# Fitting a Nanobody to Ribosomal Protein bS16

How can one binding surface suit exposed backbone, greasy side chains and charges of both signs? That is the problem posed by this site on small ribosomal subunit protein bS16, from the Microgenomates group. Our binder is a nanobody, numbered sequentially along its chain rather than by an antibody scheme. All structures and binding effects here come from computation, not measurement.

Target: MVKIRLSRIGAKNKISYRIVASETRSKLNGKNLAVLGFYDPKTKPETIKIERALLDAWCKKGAQLTPAVKKLITQNEKAS

Starting nanobody: QVQLVESGGGLVQAGGSLRLSCAASGFTDSDLTMYWYRQAPGKEREWVAAINSGGDYSEYADSVKGRFTISRDNAKNTVYLQMNSLKPEDTAVYYCYVLDRSEYWGQGTQVTVSA

Modelled complex:
Amino acid sequence: MVKIRLSRIGAKNKISYRIVASETRSKLNGKNLAVLGFYDPKTKPETIKIERALLDAWCKKGAQLTPAVKKLITQNEKAS
Amino acid sequence: QVQLVESGGGLVQAGGSLRLSCAASGFTDSDLTMYWYRQAPGKEREWVAAINSGGDYSEYADSVKGRFTISRDNAKNTVYLQMNSLKPEDTAVYYCYVLDRSEYWGQGTQVTVSA
Repeated sequence: MVKIRLSRIGAKNKISYRIVASETRSKLNGKNLAVLGFYDPKTKPETIKIERALLDAWCKKGAQLTPAVKKLITQNEKAS
Repeated sequence: QVQLVESGGGLVQAGGSLRLSCAASGFTDSDLTMYWYRQAPGKEREWVAAINSGGDYSEYADSVKGRFTISRDNAKNTVYLQMNSLKPEDTAVYYCYVLDRSEYWGQGTQVTVSA
């Protein structure tokens, strides 16, 4: 099963995230299938960048969004 | 410094082929998905294709499926877009793109397909 999830990057005090497609079985920091976006909660306003066309392509194939990613999509739609 | 440099654009007749290249340099992380976008005059920039860092996953916009093939040569840090069966509707500036903390765009290469 493929999930669209946040993958944490950066050092302590500078944590940011990639939005990635990954397989559920890759629990031990396995390779991501694709990088779809970027999220930095520390900028003002927050930086949310989503490659929507590739995200939609994965969802058409049955990929599931985590709750965290769903929240970011909602925030990004309001900001646009 | 991060750079993306496209090449291979040109003028071609409908039904013809072109191969675009995107040379990437200056990235410190090898786990990057590379994208091709295009922008036709008077239209919004649109996604064309994507390929993951390993080159084992690719995806295409419906409008180009079956005609375009994205590939990469990691030894050269280069991504390719093989465009076959070109149509006048494919006329656009083609951009290479990476999202990694920031958005990185190439300068673009013009593709013109004449009837």

The target's strands present Arg18, Leu33 through Phe38, and Lys49. Its Glu51 lies in a loop, and its Leu54, Trp58 and Lys61 are helical. Every mutation is made in the binder, on the best design so far, called the baseline.

## Design 1

Problem: Consider p.Thr33Val, p.Asn52Tyr and p.Glu103Gln together. Do they raise, lower or preserve predicted binding?

Solution: They lower it sharply. In the baseline, binder Thr33 and Asn52 hydrogen-bond to the backbone of target Val35 and Leu33, while binder Glu103 rests against target Lys49. The variant has no reliable pose, and we cannot single out a cause.

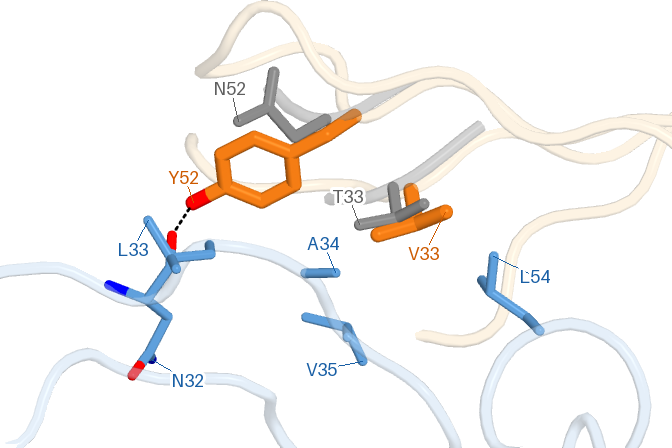
Binder p.Asn52Tyr and p.Thr33Val near target Leu33 and Val35, with old side chains gray, new ones orange and target residues blue. Dashes in these pictures mark polar contacts in a single prediction; the text follows the consensus of the predictions, so the two can differ.

## Design 2

Problem: What is the predicted binding outcome of p.Ser102Lys?

Solution: No meaningful shift. Neither serine nor lysine makes a lasting target contact from this CDR3 position, so the added charge apparently finds no partner. The baseline stays.

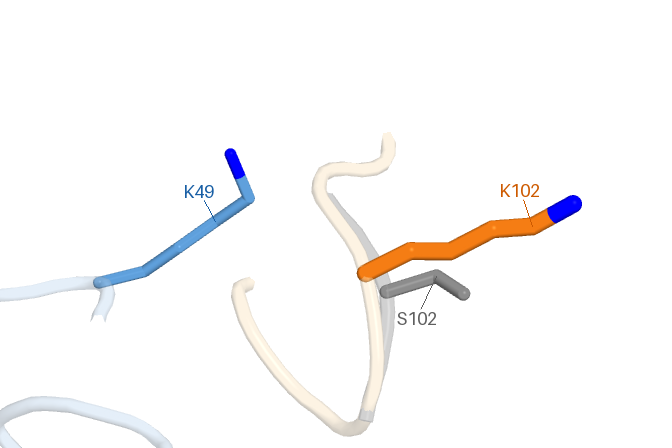
Binder p.Ser102Lys with target Lys49.

## Design 3

Problem: If p.Ala50Val were the only difference from the baseline, would predicted binding remain the same?

Solution: No, it would decrease. Binder Ala50, in CDR2, sits against target Leu54. Valine is also hydrophobic, yet the complex becomes uncertain, suggesting little room for two more methyl groups.

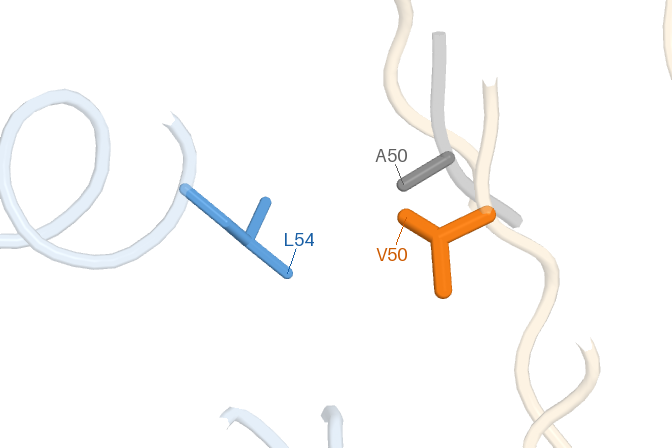
Binder p.Ala50Val with target Leu54.

## Design 4

Problem: Is the p.Glu103Arg variant expected to hold the target as well as before?

Solution: Yes, and even better. In CDR3, binder Glu103 puts a negative charge near target Glu51. Arginine forms a salt bridge there while still lying against target Lys49, so repulsion plausibly becomes attraction. Binder Arg101 also gains hydrogen bonds to target Ser16 and Lys49, though it leaves target Ile9. This becomes the baseline.

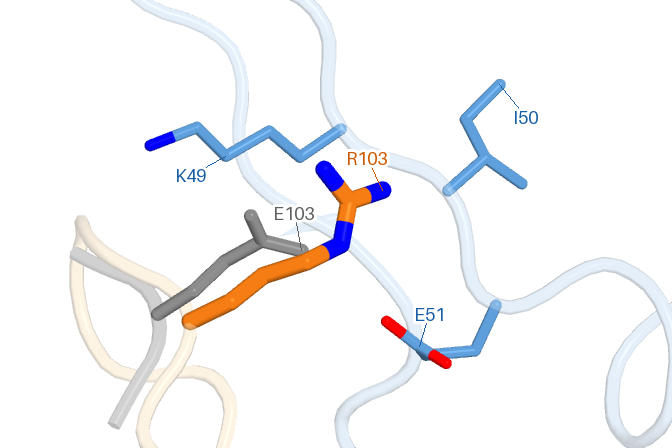
Binder p.Glu103Arg with target Lys49, Ile50 and Glu51.

## Design 5

Problem: Is predicted binding preserved in the p.Asn52Leu variant?

Solution: No, it is greatly reduced, with no dependable pose. Binder Asn52, in CDR2, only grazes target Asn32 and Leu33 in this baseline, so its contacts hardly explain the loss. Its backbone hydrogen bond in the starting design hints that a polar amide suits this spot.

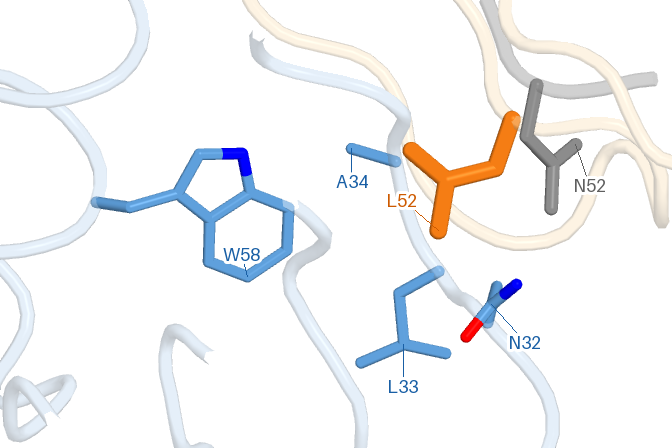
Binder p.Asn52Leu near target Asn32, Leu33, Ala34 and Trp58.

## Design 6

Problem: Consider p.Glu59Asp with p.Leu99Ser. Does the pair raise, lower or preserve predicted binding?

Solution: It lowers it steeply, leaving the pose unresolved. Binder Glu59 forms a salt bridge with target Lys61, and binder Leu99 covers target Gly37, Phe38 and Lys49. Aspartate has less reach and serine far less nonpolar surface, so either could be responsible.

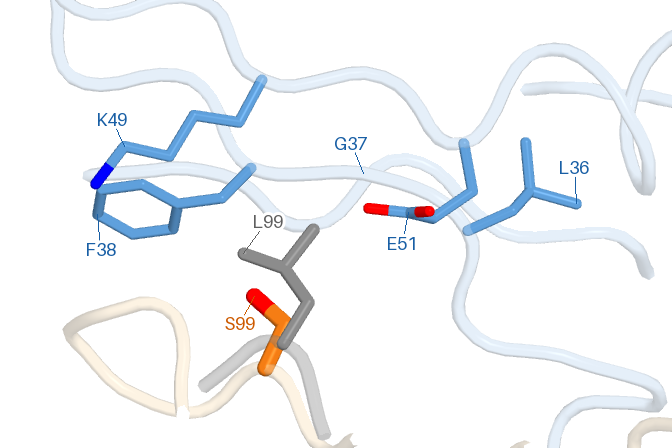
Binder p.Leu99Ser, laid onto the earlier design's pose, near target Gly37, Phe38 and Lys49.

## Design 7

Problem: What is the predicted outcome of p.Tyr35Trp with p.Arg103Ser?

Solution: A large reduction, with no trustworthy placement of the binder. Its Tyr35, in CDR1, hydrogen-bonds to the backbone of target Val35 and lies against target Glu51 and Leu54. Tryptophan lacks the hydroxyl, and serine cannot replace the arginine's salt bridge to target Glu51. Both may matter.

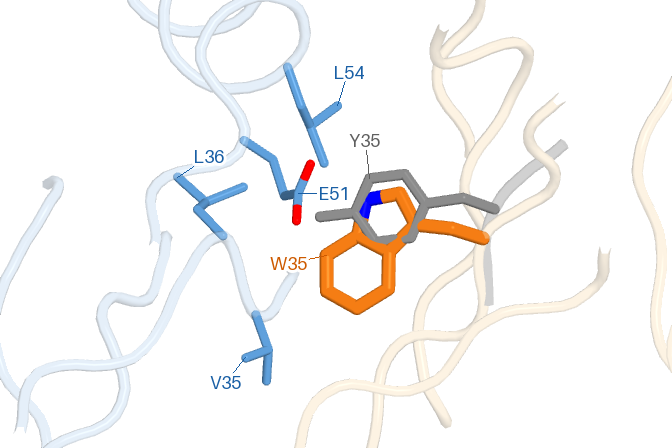
Binder p.Tyr35Trp near target Val35, Leu36, Glu51 and Leu54.

## Design 8

Problem: If p.Asp31Glu were the only change, would predicted binding stay the same?

Solution: No, it would fall. Binder Asp31, in CDR1, hydrogen-bonds to target Asn32, whereas glutamate merely brushes target Arg18, Asn32 and Val35. Binder Tyr57 also loses touch with target Leu33. The charge is unchanged, so the extra methylene probably misplaces the carboxylate.

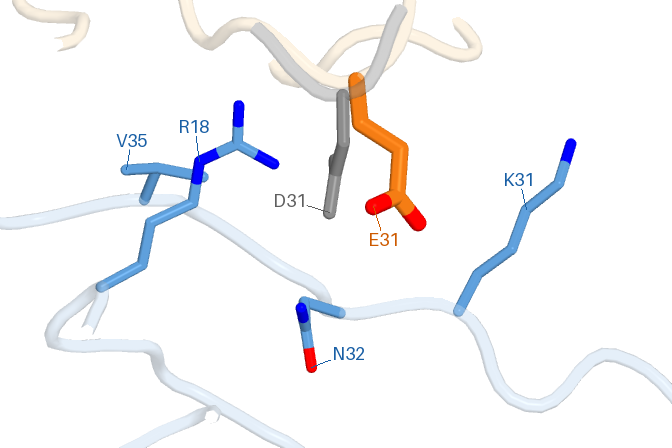
Binder p.Asp31Glu near target Arg18, Lys31, Asn32 and Val35.

## Design 9

Problem: Is the p.Arg101His variant expected to hold on as well as the baseline?

Solution: No, it holds on less well. Histidine keeps this CDR3 position's contact with target Phe38 and its backbone hydrogen bond to target Lys49. The bond to target Ser16 disappears, presumably because the shorter side chain cannot reach.

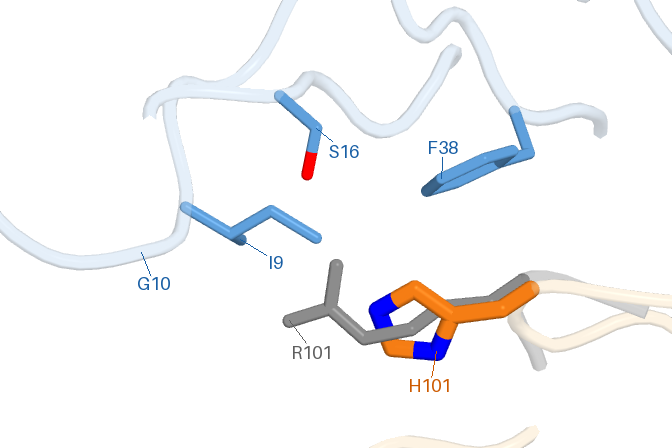
Binder p.Arg101His near target Ile9, Ser16 and Phe38.

## Design 10

Problem: Is predicted binding preserved when p.Asp56Glu accompanies p.Arg101His?

Solution: Preserved and improved. Binder His101 again lacks the bond to target Ser16, so comparison with Design 9 points to p.Asp56Glu. Yet neither acid at this CDR2 position steadily touches the target, and the contacts leave the gain unexplained. Both mutations enter the baseline.

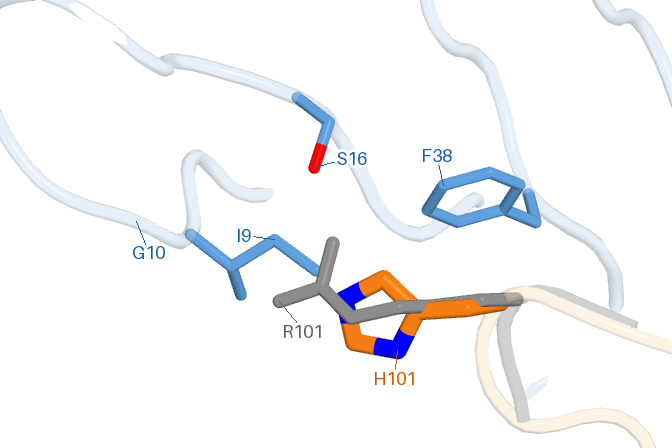
Binder p.Arg101His with target Ile9, Gly10, Ser16 and Phe38.

## Design 11

Problem: Consider p.Tyr57Asn, p.His101Arg and p.Ser102Lys together. Do they raise, lower or preserve predicted binding?

Solution: They raise it. The restored binder Arg101 regains its hydrogen bond to target Ser16. Binder Asn57 keeps the tyrosine's contact with target Trp58 but gives up target Leu33, whose backbone now bonds to binder Asn52. Binder Lys102, like the serine, only skims target Lys49. We cannot divide the credit, and all three are carried forward.

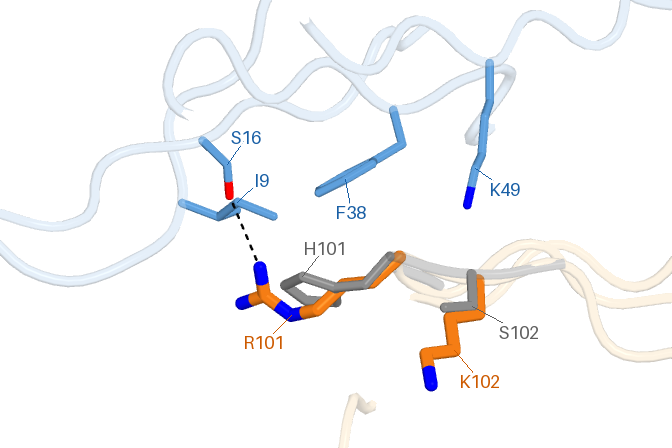
Binder p.His101Arg and p.Ser102Lys near target Ser16, Phe38 and Lys49.

## Design 12

Problem: What is the predicted outcome of p.Met34Ile with p.Asn52Leu?

Solution: A large reduction, and the pose becomes doubtful. Binder Asn52 now hydrogen-bonds to the backbone of both target Asn32 and Leu33, which a leucine side chain cannot do. Design 5 makes this the likelier cause, though binder Met34, which has no steady target contact, could matter through the fold.

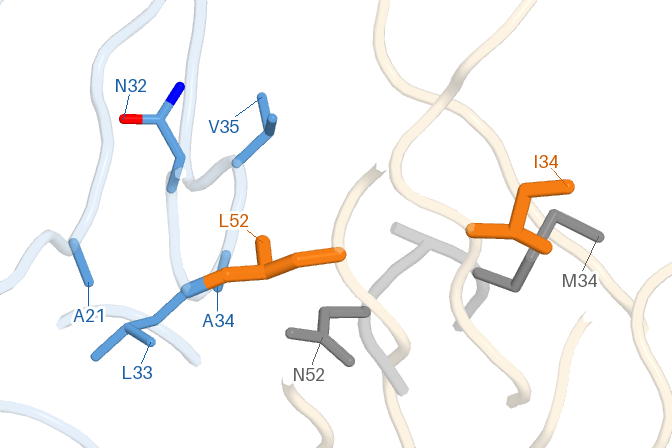
Binder p.Asn52Leu and p.Met34Ile near target Asn32, Leu33, Ala34 and Val35.

## Design 13

Problem: If p.Asn52Lys and p.Gly54Asn were the only differences, would predicted binding remain the same?

Solution: No, it would drop sharply, with no convincing pose. Lysine is polar, but probably too long to reproduce the amide's bonds to the target backbone. Binder Gly54 makes no lasting target contact, although replacing glycine could strain CDR2.

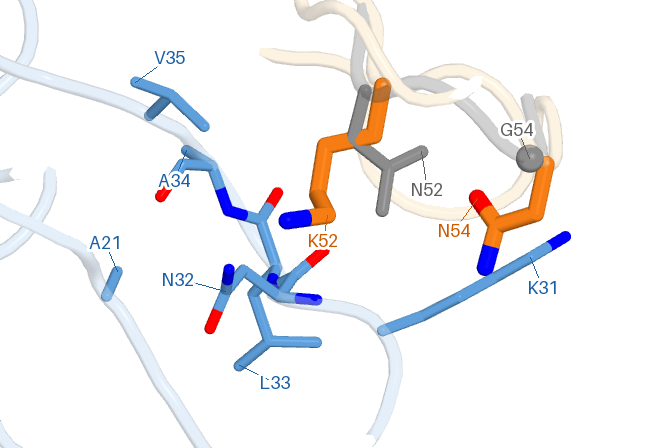
Binder p.Asn52Lys and p.Gly54Asn, laid onto the earlier design's pose, near target Lys31, Asn32 and Leu33.

## Design 14

Problem: With p.Gly54Asn, p.Arg101Leu and p.Arg103Lys, is the binder expected to hold on as well as before?

Solution: No, less well. Binder Asn54 gains contact with target Lys31. Binder Leu101 still meets target Phe38 but loses both hydrogen bonds, and binder Leu99 slips off that ring. Binder Lys103 stays against target Lys49 without bridging to target Glu51, suggesting that positive charge alone does not secure the salt bridge.

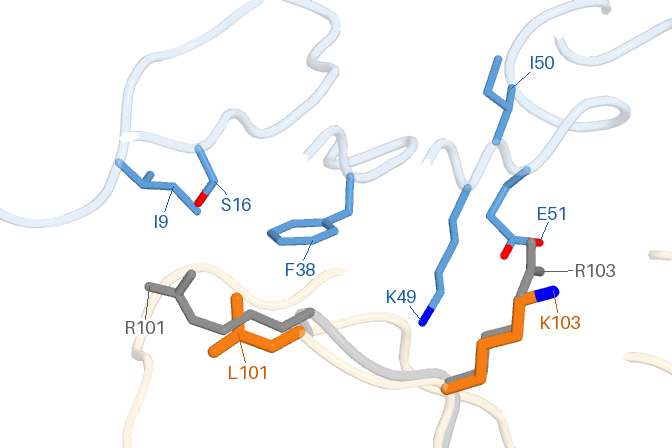
Binder p.Arg101Leu and p.Arg103Lys near target Ser16, Phe38, Lys49 and Glu51.

## Design 15

Problem: Is predicted binding preserved with p.Tyr35Trp alone?

Solution: No, it is greatly reduced. Tryptophan retains the contacts with target Glu51 and Leu54 and adds target Leu36, but loses the hydrogen bond to the backbone of target Val35. Binder Arg101 also loses its backbone bond to target Lys49. More ring surface apparently cannot replace a well-placed hydroxyl.

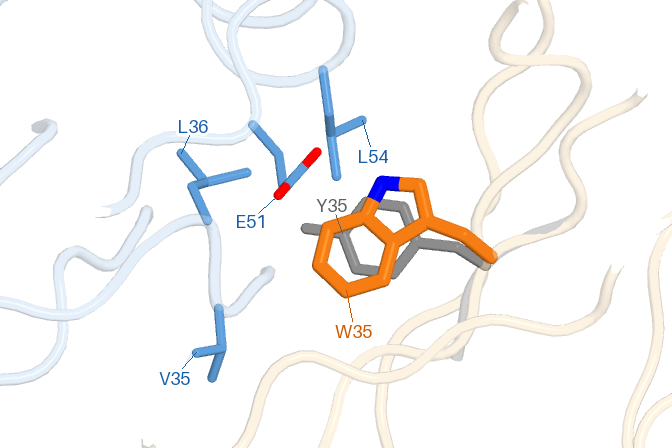
Binder p.Tyr35Trp with target Val35, Leu36, Glu51 and Leu54.

## Design 16

Problem: Consider p.Tyr35Val. Does it raise, lower or preserve predicted binding?

Solution: It lowers it heavily, and no clear pose emerges. Valine offers neither a hydroxyl for the target backbone nor a ring for target Glu51 and Leu54. Since larger and smaller replacements both lose, tyrosine's particular shape and chemistry seem to matter.

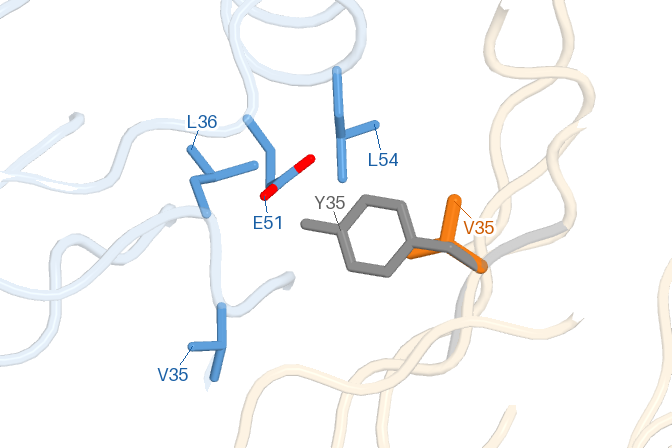
Binder p.Tyr35Val, laid onto the earlier design's pose, near target Val35, Glu51 and Leu54.

## Design 17

Problem: What is the predicted outcome of combining p.Asp31Lys, p.Thr33Ser and p.Arg101Asp?

Solution: A large reduction, with the binder's position uncertain. Two charge reversals replace the binder's hydrogen-bonding partners for target Asn32 and Ser16. Serine keeps threonine's hydroxyl but lacks a methyl that may rest on target Val35. Any of the three could contribute.

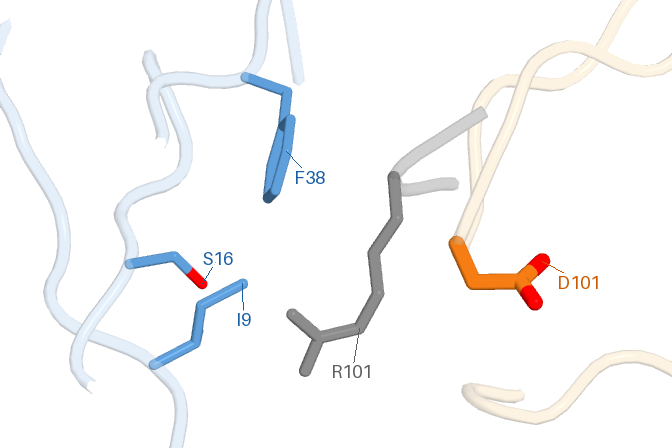
Binder p.Arg101Asp, laid onto the earlier design's pose, near target Ile9, Ser16 and Phe38.

## Design 18

Problem: If only p.Asp29Glu and p.Thr33Val differed from the baseline, would predicted binding hold steady?

Solution: No, it would decrease greatly. In CDR1, binder Glu29 preserves the salt bridge to target Arg18, and binder Asp31 adds another. Binder Val33 touches target Ala34 and Val35 but loses threonine's hydrogen bond to the backbone, and binder Asn57 leaves target Trp58. The missing hydroxyl is a plausible cause, though it is not tested alone.

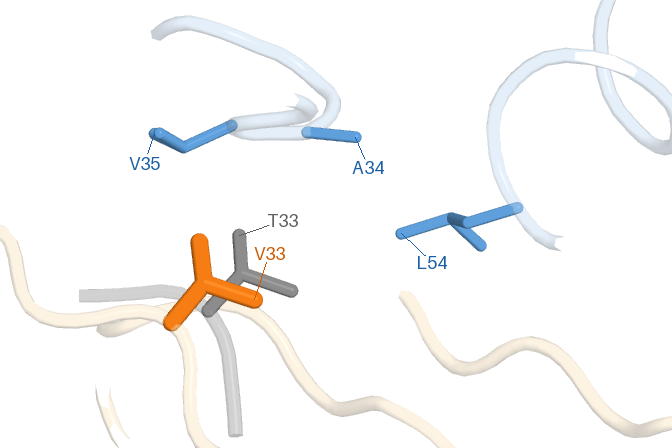
Binder p.Thr33Val near target Ala34, Val35 and Leu54.

## Design 19

Problem: Is the variant with p.Thr33Tyr and p.Gly54His expected to hold on as well as before?

Solution: No, far less well. Binder Tyr33 bonds to the backbone of target Asn32 instead of Val35, and binder His54 meets target Lys31. Binder Asp31 and Asn52 both lose their bonds to target Asn32, although Asp31 gains a salt bridge to target Arg18. The added bulk seems to rearrange a closely fitted network.

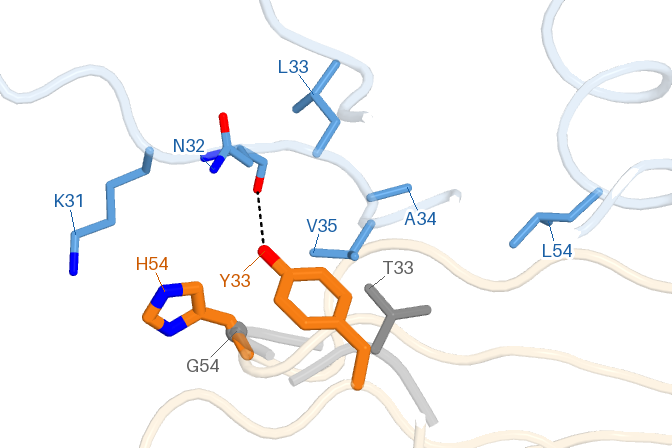
Binder p.Thr33Tyr and p.Gly54His near target Lys31, Asn32 and Val35.

## What the target wants

The best is Design 11, predicted to bind far better than the start, with a confidently modelled interface. It carries p.Asp56Glu, p.Tyr57Asn, p.Ser102Lys and p.Glu103Arg.

Final nanobody: QVQLVESGGGLVQAGGSLRLSCAASGFTDSDLTMYWYRQAPGKEREWVAAINSGGENSEYADSVKGRFTISRDNAKNTVYLQMNSLKPEDTAVYYCYVLDRKRYWGQGTQVTVSA

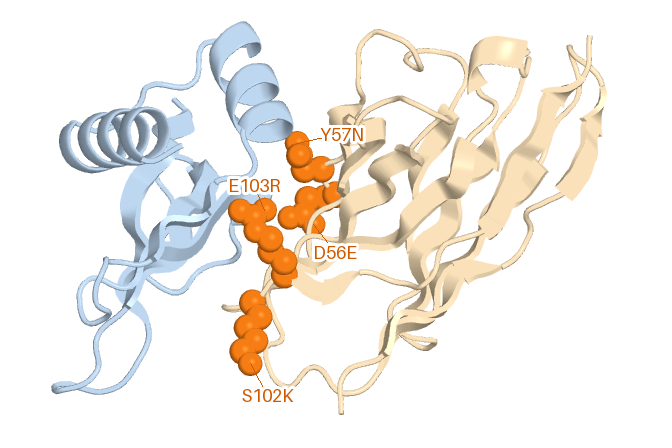
The final complex, with the target pale blue, the binder pale orange and side chains that differ from the start as orange spheres.

Along the target's strand from Leu33 to Val35, the predictions favor precisely placed hydrogen bonds from binder Thr33, Tyr35 and Asn52, with binder Asp31 engaging the adjoining target Asn32. The evidence for Thr33 comes only from combined mutations.

They also favor two CDR3 arginines: Arg103 to pair with target Glu51, and Arg101 to lie on target Phe38 and reach target Ser16. Small binder Ala50 suits target Leu54. Binder Glu56 is favored for reasons the contacts do not reveal.

Other binder residues support the modelled interface without being tested singly. Leu99 and Trp47 supply hydrophobic cover, Asn57 meets target Trp58, and Tyr37 and Tyr97 hydrogen-bond to target Glu51. Asp29, Glu59 and Asp62 pair with target Arg18, Lys61 and Lys60, respectively.

The predictions argue against an acid at binder position 103, added bulk at 50, a longer acid at 31, and trading hydrogen bonds to the target backbone for more hydrophobic surface.